The site on this bacterial DUF427 domain-containing protein posed a mixed chemical problem: exposed leucines and aromatic rings lay among threonines, asparagines and glutamates, so a binder had to cover nonpolar surface while accommodating polar and charged neighbours. The binder was a 120-residue nanobody.

Target sequence: MKAIWNNKVIAQSNNTVLVQGNEYFPPDSILKEYFSMTELHTTCPLKGVASYYNINVDGDENLEGAWFYPNPKPGYENISNYVAFWNGIKIEHD

Starting nanobody: QVQLQESGGGLVQAGGSLRLSCAASGSIFSLYLMGWYRQAPGKQRELVAHSPSGEEPGYADSVKGRFTISRDNAKNTVYLQMNSLKPEDTAVYYCNARPYEPTSSGGSYWGQGTQVTVSS

Folding the sequences together gives this model.
């Protein structure tokens, strides 16, 4: 499984978890140089409080293009700190 | 589909105030997290404030205590009251609407922006 922005692989893993249609990448599978913290938080009633990264590849920024749950609600512990992508970031299967 | 239109930008002296408005049309406004972002010349666009429906708003540290976001669900409008303006607040301000739960096929909606210029 690969996540791609601006023709660069920004995350890659064979150990992604599919939850509600989103592929969640292990935290050690992201290329951290492309990621920066944001101040955005959103609350999911089922999963808890999401935090967000901005993605920047060679100056091409995707604002809040990735999310993760640092302290997920019960039933979602398996995706703690796992990273999912949206907002035009491409997910390639194998 | 959501269409967003900002207004209320302009030139103001340091220490002054402005109120920005963002009118949303099309889709159901209450289903979106509404926010204000800004982009200064030569900088990346950054979050200023966000207003979840039915929850407390959030602010960037650089604007806490000076800016207030509010929403009027009956008018499909979000506002940004900007007080004690500083030259570093000079930027194009953008309204944003995003779903509370993103999906891999989804994205957010942006307005065209309104210029705010704070002179010293």
């Amino acid at each position: 499984m690969k996540a791609i922005w601006n023709n660069k692989v920004i995350a890659q893993s064979n150990n992604t978890v599919l939850v509600q249609g989103n592929e969640y990448f292990p935290p050690d599978s992201i290329l951290k140089e492309y990621f920066s913290m944001t101040e955005l938080h959103t609350t999911c009633p089922l999963k808890g409080v999401a935090s967000y990264y901005n993605i920047n590849v060679d100056g091409d920024e995707n604002l809040e293009g990735a999310w993760f749950y640092p302290n997920p609600k019960p039933g979602y512990e398996n995706i703690s700190n796992y990273v999912a992508f949206w907002n035009g970031i491409k997910i390639e299967h194998d | 589909q959501v269409q967003l239109q900002e207004s209320g930008g302009g030139l103001v002296q340091a220490g002054g105030s402005l109120r920005l408005s963002c009118a949303a049309s099309g889709s159901i406004f209450s289903l979106y997290l509404m926010g204000w972002y800004r982009q200064a010349p030569g900088k990346q666009r950054e979050l200023v404030a966000h207003s979840p429906s039915g929850e407390e708003p959030g602010y960037a540290d650089s604007v806490k205590g000076r800016f207030t976001i509010s929403r009027d669900n009956a008018k499909n409008t979000v506002y940004l009251q900007m007080n004690s303006l500083k030259p570093e607040d000079t930027a194009v301000y953008y309204c944003n609407a995003r779903p509370y739960e993103p999906t891999s096929s989804g994205g957010s909606y942006w307005g065209q922006g309104t210029q705010v210029t704070v002179s010293s």

All structures and binding changes described here were computational predictions, not observations. Each step edited the best design so far, called the parent sequence.

Step 1 made G107I in CDR3, and predicted binding was far stronger than that of the starting design. The glycine version had no reliable placement on the target, whereas binder Ile107 rested against target Asn87. The branched side chain may have added contact surface while restraining a flexible loop. The edit was kept.

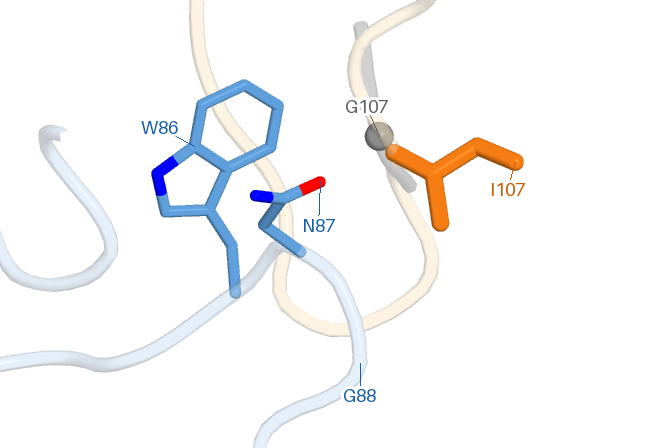
G107I is shown near target Trp86, Asn87 and Gly88, with the old side chain gray, the new one orange and target residues blue. The close-ups each come from a single predicted structure, whose polar contacts are dashed; only those that persist from model to model count as bonds in the text.

Step 2 made I107S, and computed affinity declined relative to the parent sequence. Serine only grazed target Trp86, Asn87 and Gly88, suggesting that it was too small or polar to replace isoleucine. Binder Arg98 gained contact with target Leu40, while binder Tyr100 lost its packing against target Thr42. Isoleucine stayed.

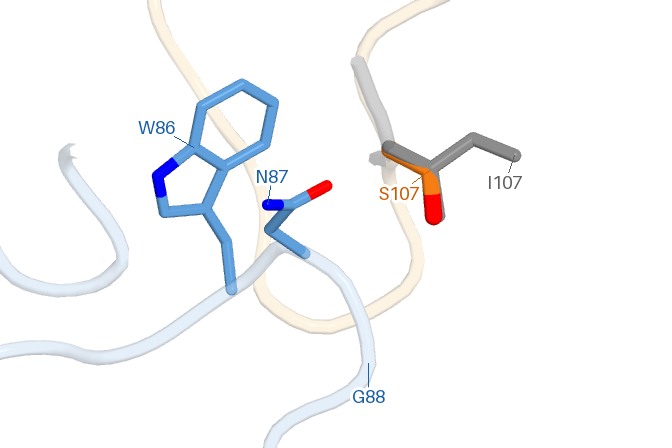
I107S is shown beside target Trp86, Asn87 and Gly88.

In step 3, the I107P variant was predicted to bind far worse. The contact with target Asn87 gave way to a complex with no dependable arrangement. Proline is also nonpolar, but it restricts the backbone and lacks an amide hydrogen, which may have distorted the loop. It was discarded.

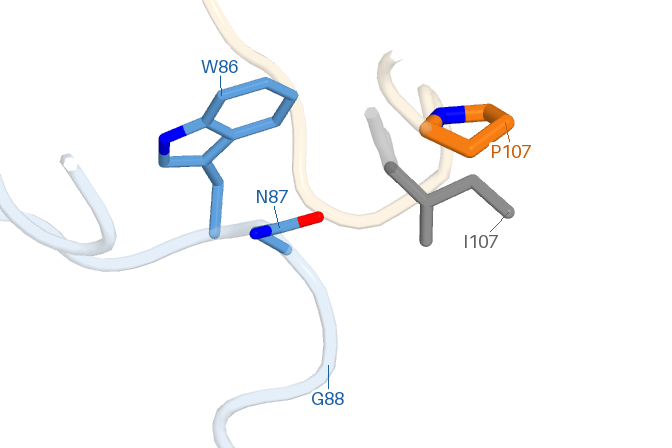
I107P is shown with target Trp86, Asn87 and Gly88.

Step 4 made L33G in CDR1, with no appreciable effect on affinity expected. Leucine had only brushed target Leu40 and Thr42, and glycine made no persistent contact. Binder Glu55 gained a hydrogen bond to target Thr43, perhaps offsetting the loss of binder Tyr100's contacts with target Thr42 and Thr43. The parent sequence was retained.

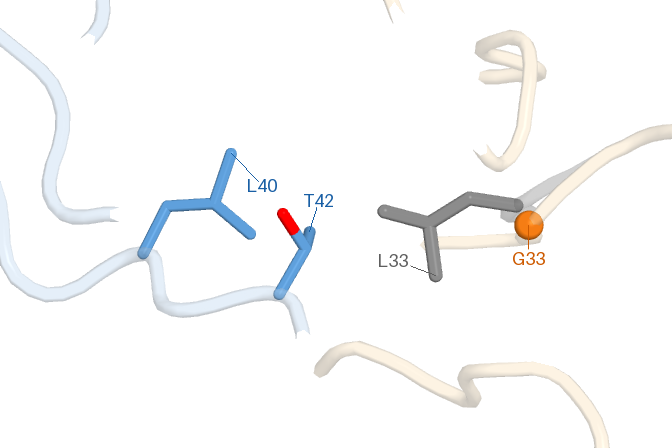
L33G is shown near target Leu40 and Thr42.

With Y100G/T103K in CDR3, step 5 gave a complex predicted to be far less stable. Binder Tyr100 had lain against target Thr42 and Thr43 and hydrogen-bonded to the latter's backbone, while binder Thr103 had lightly touched target Asn22, Trp67 and Trp86. The variant could not be placed reliably and was dropped. Either removing the ring or adding a long, charged side chain could have been responsible.

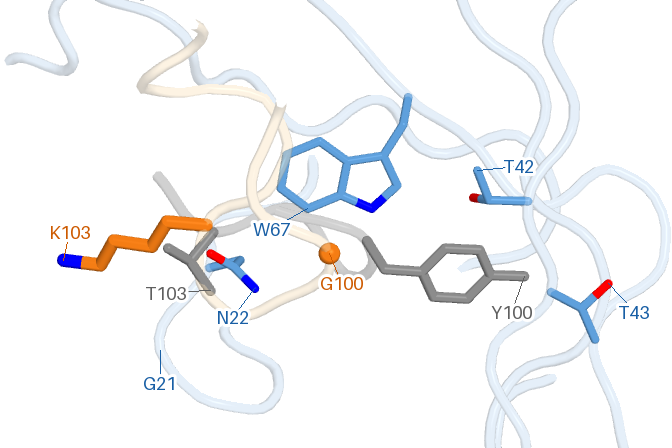
Y100G/T103K is laid onto the earlier design's pose, near target Asn22, Thr42, Thr43 and Trp67.

Modelling in step 6 suggested that L33W/S104D greatly loosened binding. In the parent sequence, Leu33 was a marginal contact and the backbone of CDR3 Ser104 hydrogen-bonded to target Asn22; the variant had no well-defined binding mode. Added bulk in CDR1 and a new negative charge in CDR3 were both plausible causes. Neither edit was kept.

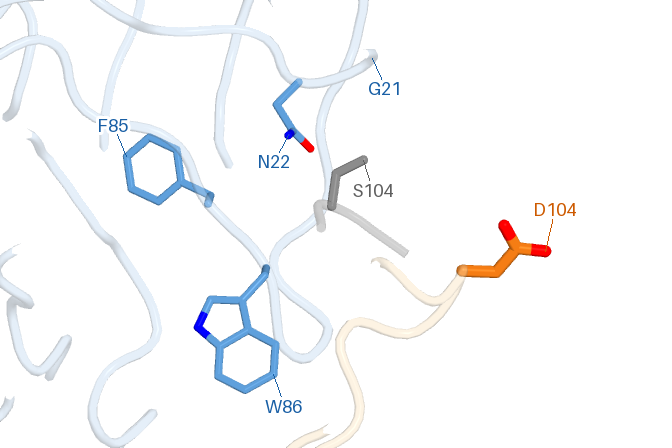
S104D is laid onto the earlier design's pose, beside target Gly21, Asn22, Phe85 and Trp86.

Step 7 made I107T, and predicted binding was weaker than that of the parent sequence. Threonine replaced packing against target Asn87 with a hydrogen bond, and binder Arg98 shifted its packing from target Glu64 to target Leu40 and Tyr52. Because threonine is also branched, the result suggested that isoleucine's larger nonpolar surface mattered. Isoleucine again stayed.

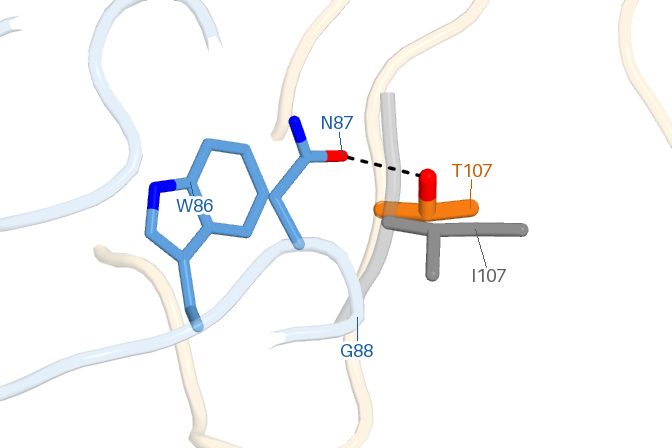
I107T is shown next to target Trp86, Asn87 and Gly88.

Step 8 made S108N in CDR3, and computed affinity improved. Like serine, asparagine lay against target Trp86 and hydrogen-bonded to target Asn87, although the backbone bonds from binder residues 106 and 108 to Asn87 disappeared. Binder Ser104 gained a side-chain hydrogen bond to target Asn22, and binder Tyr100 loosened from target Thr42. The longer amide may have let the loop settle more favourably. The edit was carried forward.

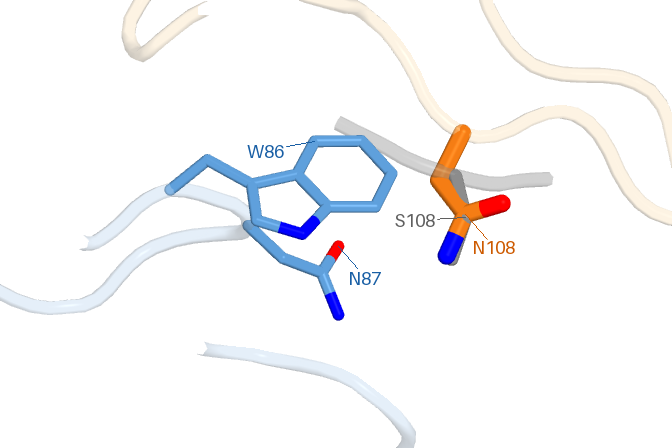
S108N is shown with target Trp86 and Asn87.

In step 9, the T103S variant was predicted to bind worse. Both residues only skimmed target Asn22, Trp67 and Trp86, but binder Tyr100 lost its packing and hydrogen bond with target Thr43. Threonine's methyl group may have helped shape the loop, although similar losses had carried no net cost in step 4. The variant was set aside.

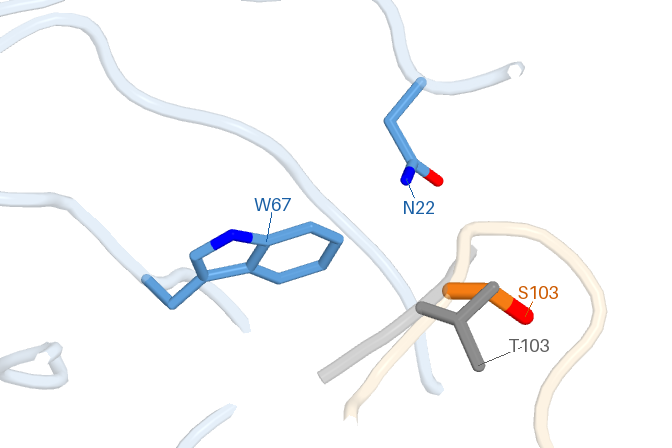
T103S is shown near target Asn22 and Trp67.

Step 10 made Y59D in CDR2, and the expected effect on affinity was strongly detrimental. Neither residue had a lasting target contact. Binder Ser104 lost its side-chain bond to target Asn22, while binder Arg98 met target Leu40 and binder Pro99 and Pro102 met target Trp86. These shifts did not readily explain so large a decline. Tyrosine was retained.

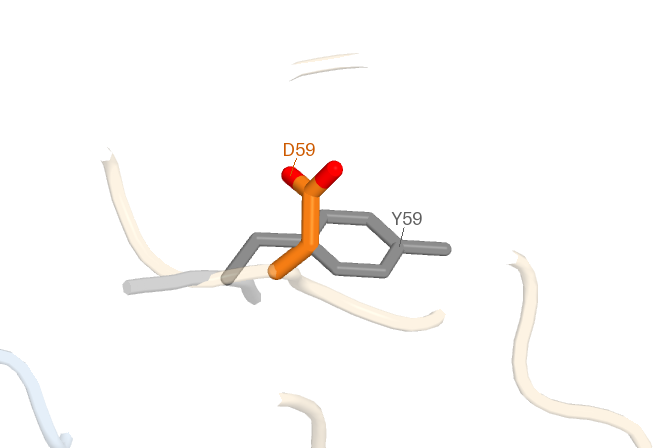
Y59D is shown with no target residue close enough to draw.

With Y59N in step 11, the complex was predicted to be less stable. Asparagine likewise made no sustained target contact; binder Ser104 lost the same bond, and binder Pro99 again met target Trp86. The two replacements suggested that tyrosine supported the nanobody's own structure, with a negative charge tolerated least. This edit was also rejected.

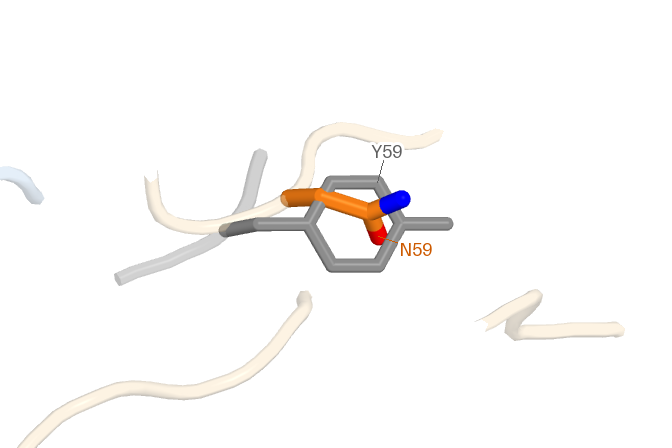
Y59N is shown with no target residue within drawing range.

Modelling in step 12 suggested that S104W left binding about unchanged. Tryptophan preserved the backbone hydrogen bond to target Asn22, gave up serine's side-chain bond and found no new partner. That side-chain bond thus seemed dispensable, and bulk alone appeared to offer little. The parent sequence stood.

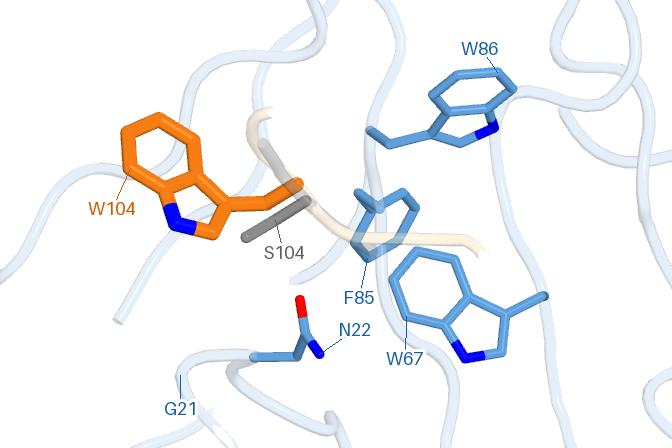
S104W is shown among target Asn22, Trp67, Phe85 and Trp86.

Step 13 made E55Y/T103S/S104Y, and predicted binding was far stronger than that of the parent sequence. In CDR2, Tyr55 packed against target Thr43, where glutamate had formed a hydrogen bond. Binder Ser103 remained a glancing contact. Binder Tyr104 kept only the backbone bond to target Asn22, but also leaned on target Ile91 and hydrogen-bonded to its backbone. Framework Tyr37 gained contact with target Leu63.

Tyrosine's combination of ring and hydroxyl plausibly suited these partly polar surfaces. Since T103S alone had been unfavourable, the tyrosines were the likelier contributors, although neither was isolated. All three edits were kept.

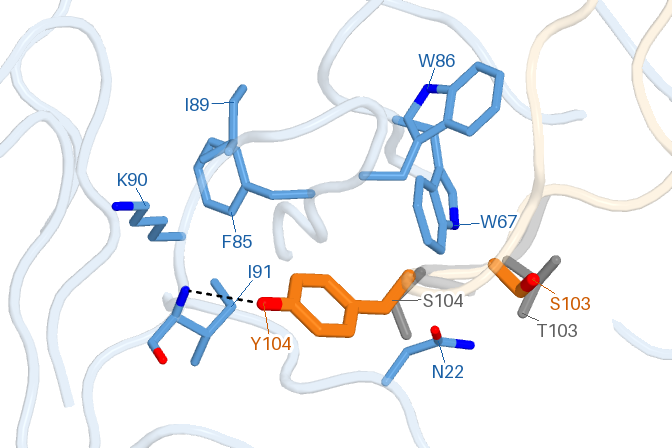
T103S/S104Y is shown with target Asn22, Trp67, Trp86 and Ile91.

Step 14 made Y100V/S105N in CDR3, and computed affinity was on par with the parent sequence. Binder Tyr100 by then only grazed target Thr42 and Thr43, so valine, which made no regular contact, probably had little to lose. Neither serine nor asparagine at binder position 105 engaged the target. The pair was not adopted.

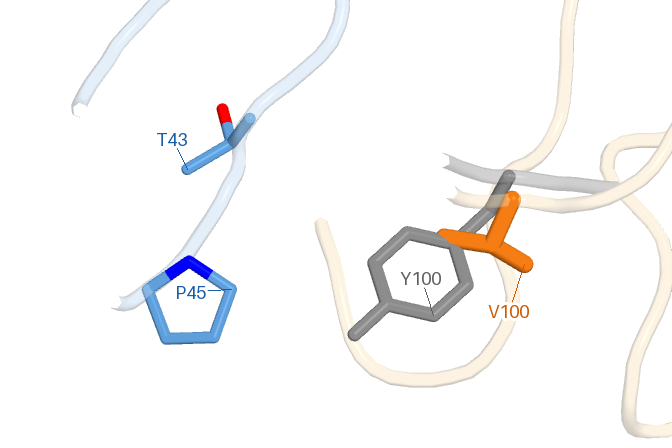
Y100V is shown near target Thr43 and Pro45.

In step 15, the I28T/P52A variant was predicted to bind better. These positions, in CDR1 and CDR2 respectively, made no consistent target contact before or after, but binder Tyr100 regained its packing against target Thr42. An indirect change in loop shape was possible, though the contacts did not establish one or distinguish the edits. Both were kept.

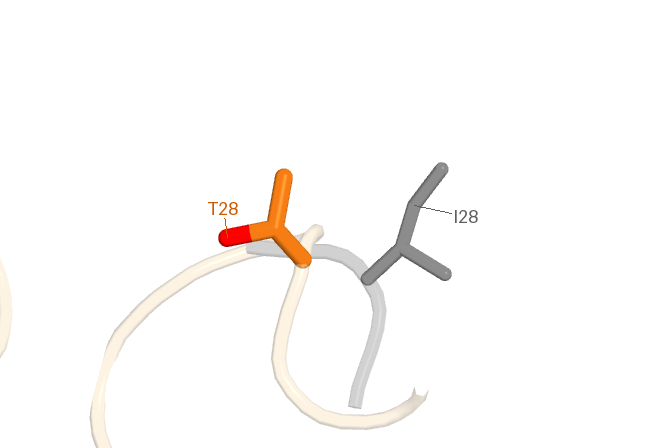
I28T is shown with no target residue near enough to draw.

Step 16 made Y104D, and the expected effect on affinity was strongly detrimental. Aspartate retained the backbone bond to target Asn22 but lost both interactions with target Ile91. It was probably too short to reach, and its charge may have been costly to desolvate near the target's aromatic residues. Tyrosine stayed.

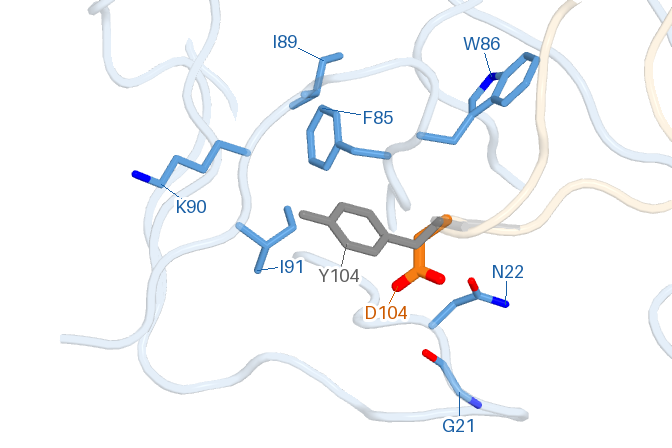
Y104D is shown among target Asn22, Phe85, Trp86 and Ile91.

The best design came from step 15, carried I28T/P52A/E55Y/T103S/S104Y/G107I/S108N, and was predicted to bind far better than the start, with a well-defined interface.

Final nanobody: QVQLQESGGGLVQAGGSLRLSCAASGSTFSLYLMGWYRQAPGKQRELVAHSASGYEPGYADSVKGRFTISRDNAKNTVYLQMNSLKPEDTAVYYCNARPYEPSYSGINYWGQGTQVTVSS

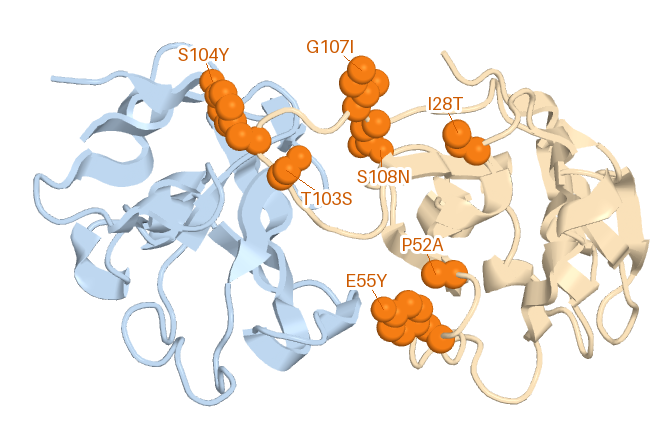
The whole final complex is shown with the target pale blue, the binder pale orange and side chains that differ from the start as orange spheres.

The predictions favoured a binder anchored through CDR3: nonpolar isoleucine at position 107, an amide at 108 against target Trp86 and Asn87, and tyrosine at 104 spanning target Asn22 and Ile91. Binder Tyr55 and Tyr100 covered the target's Thr42–Thr43 stretch, although Tyr100 had been replaceable in one background. Binder Arg98 formed a salt bridge with target Glu64, and binder Pro102 lay against target Tyr52 and Trp67. Binder Leu47 and His50 covered target Leu40, and binder Arg45 and Trp110 covered target Leu63; none of these six binder positions was varied.

The predictions disfavoured glycine, proline or small polar residues at binder position 107, aspartate at 104, and aspartate or asparagine in place of Tyr59. Overall, they favoured side chains that packed against the target's partly polar surface, with hydrogen bonds accompanying that packing rather than replacing it.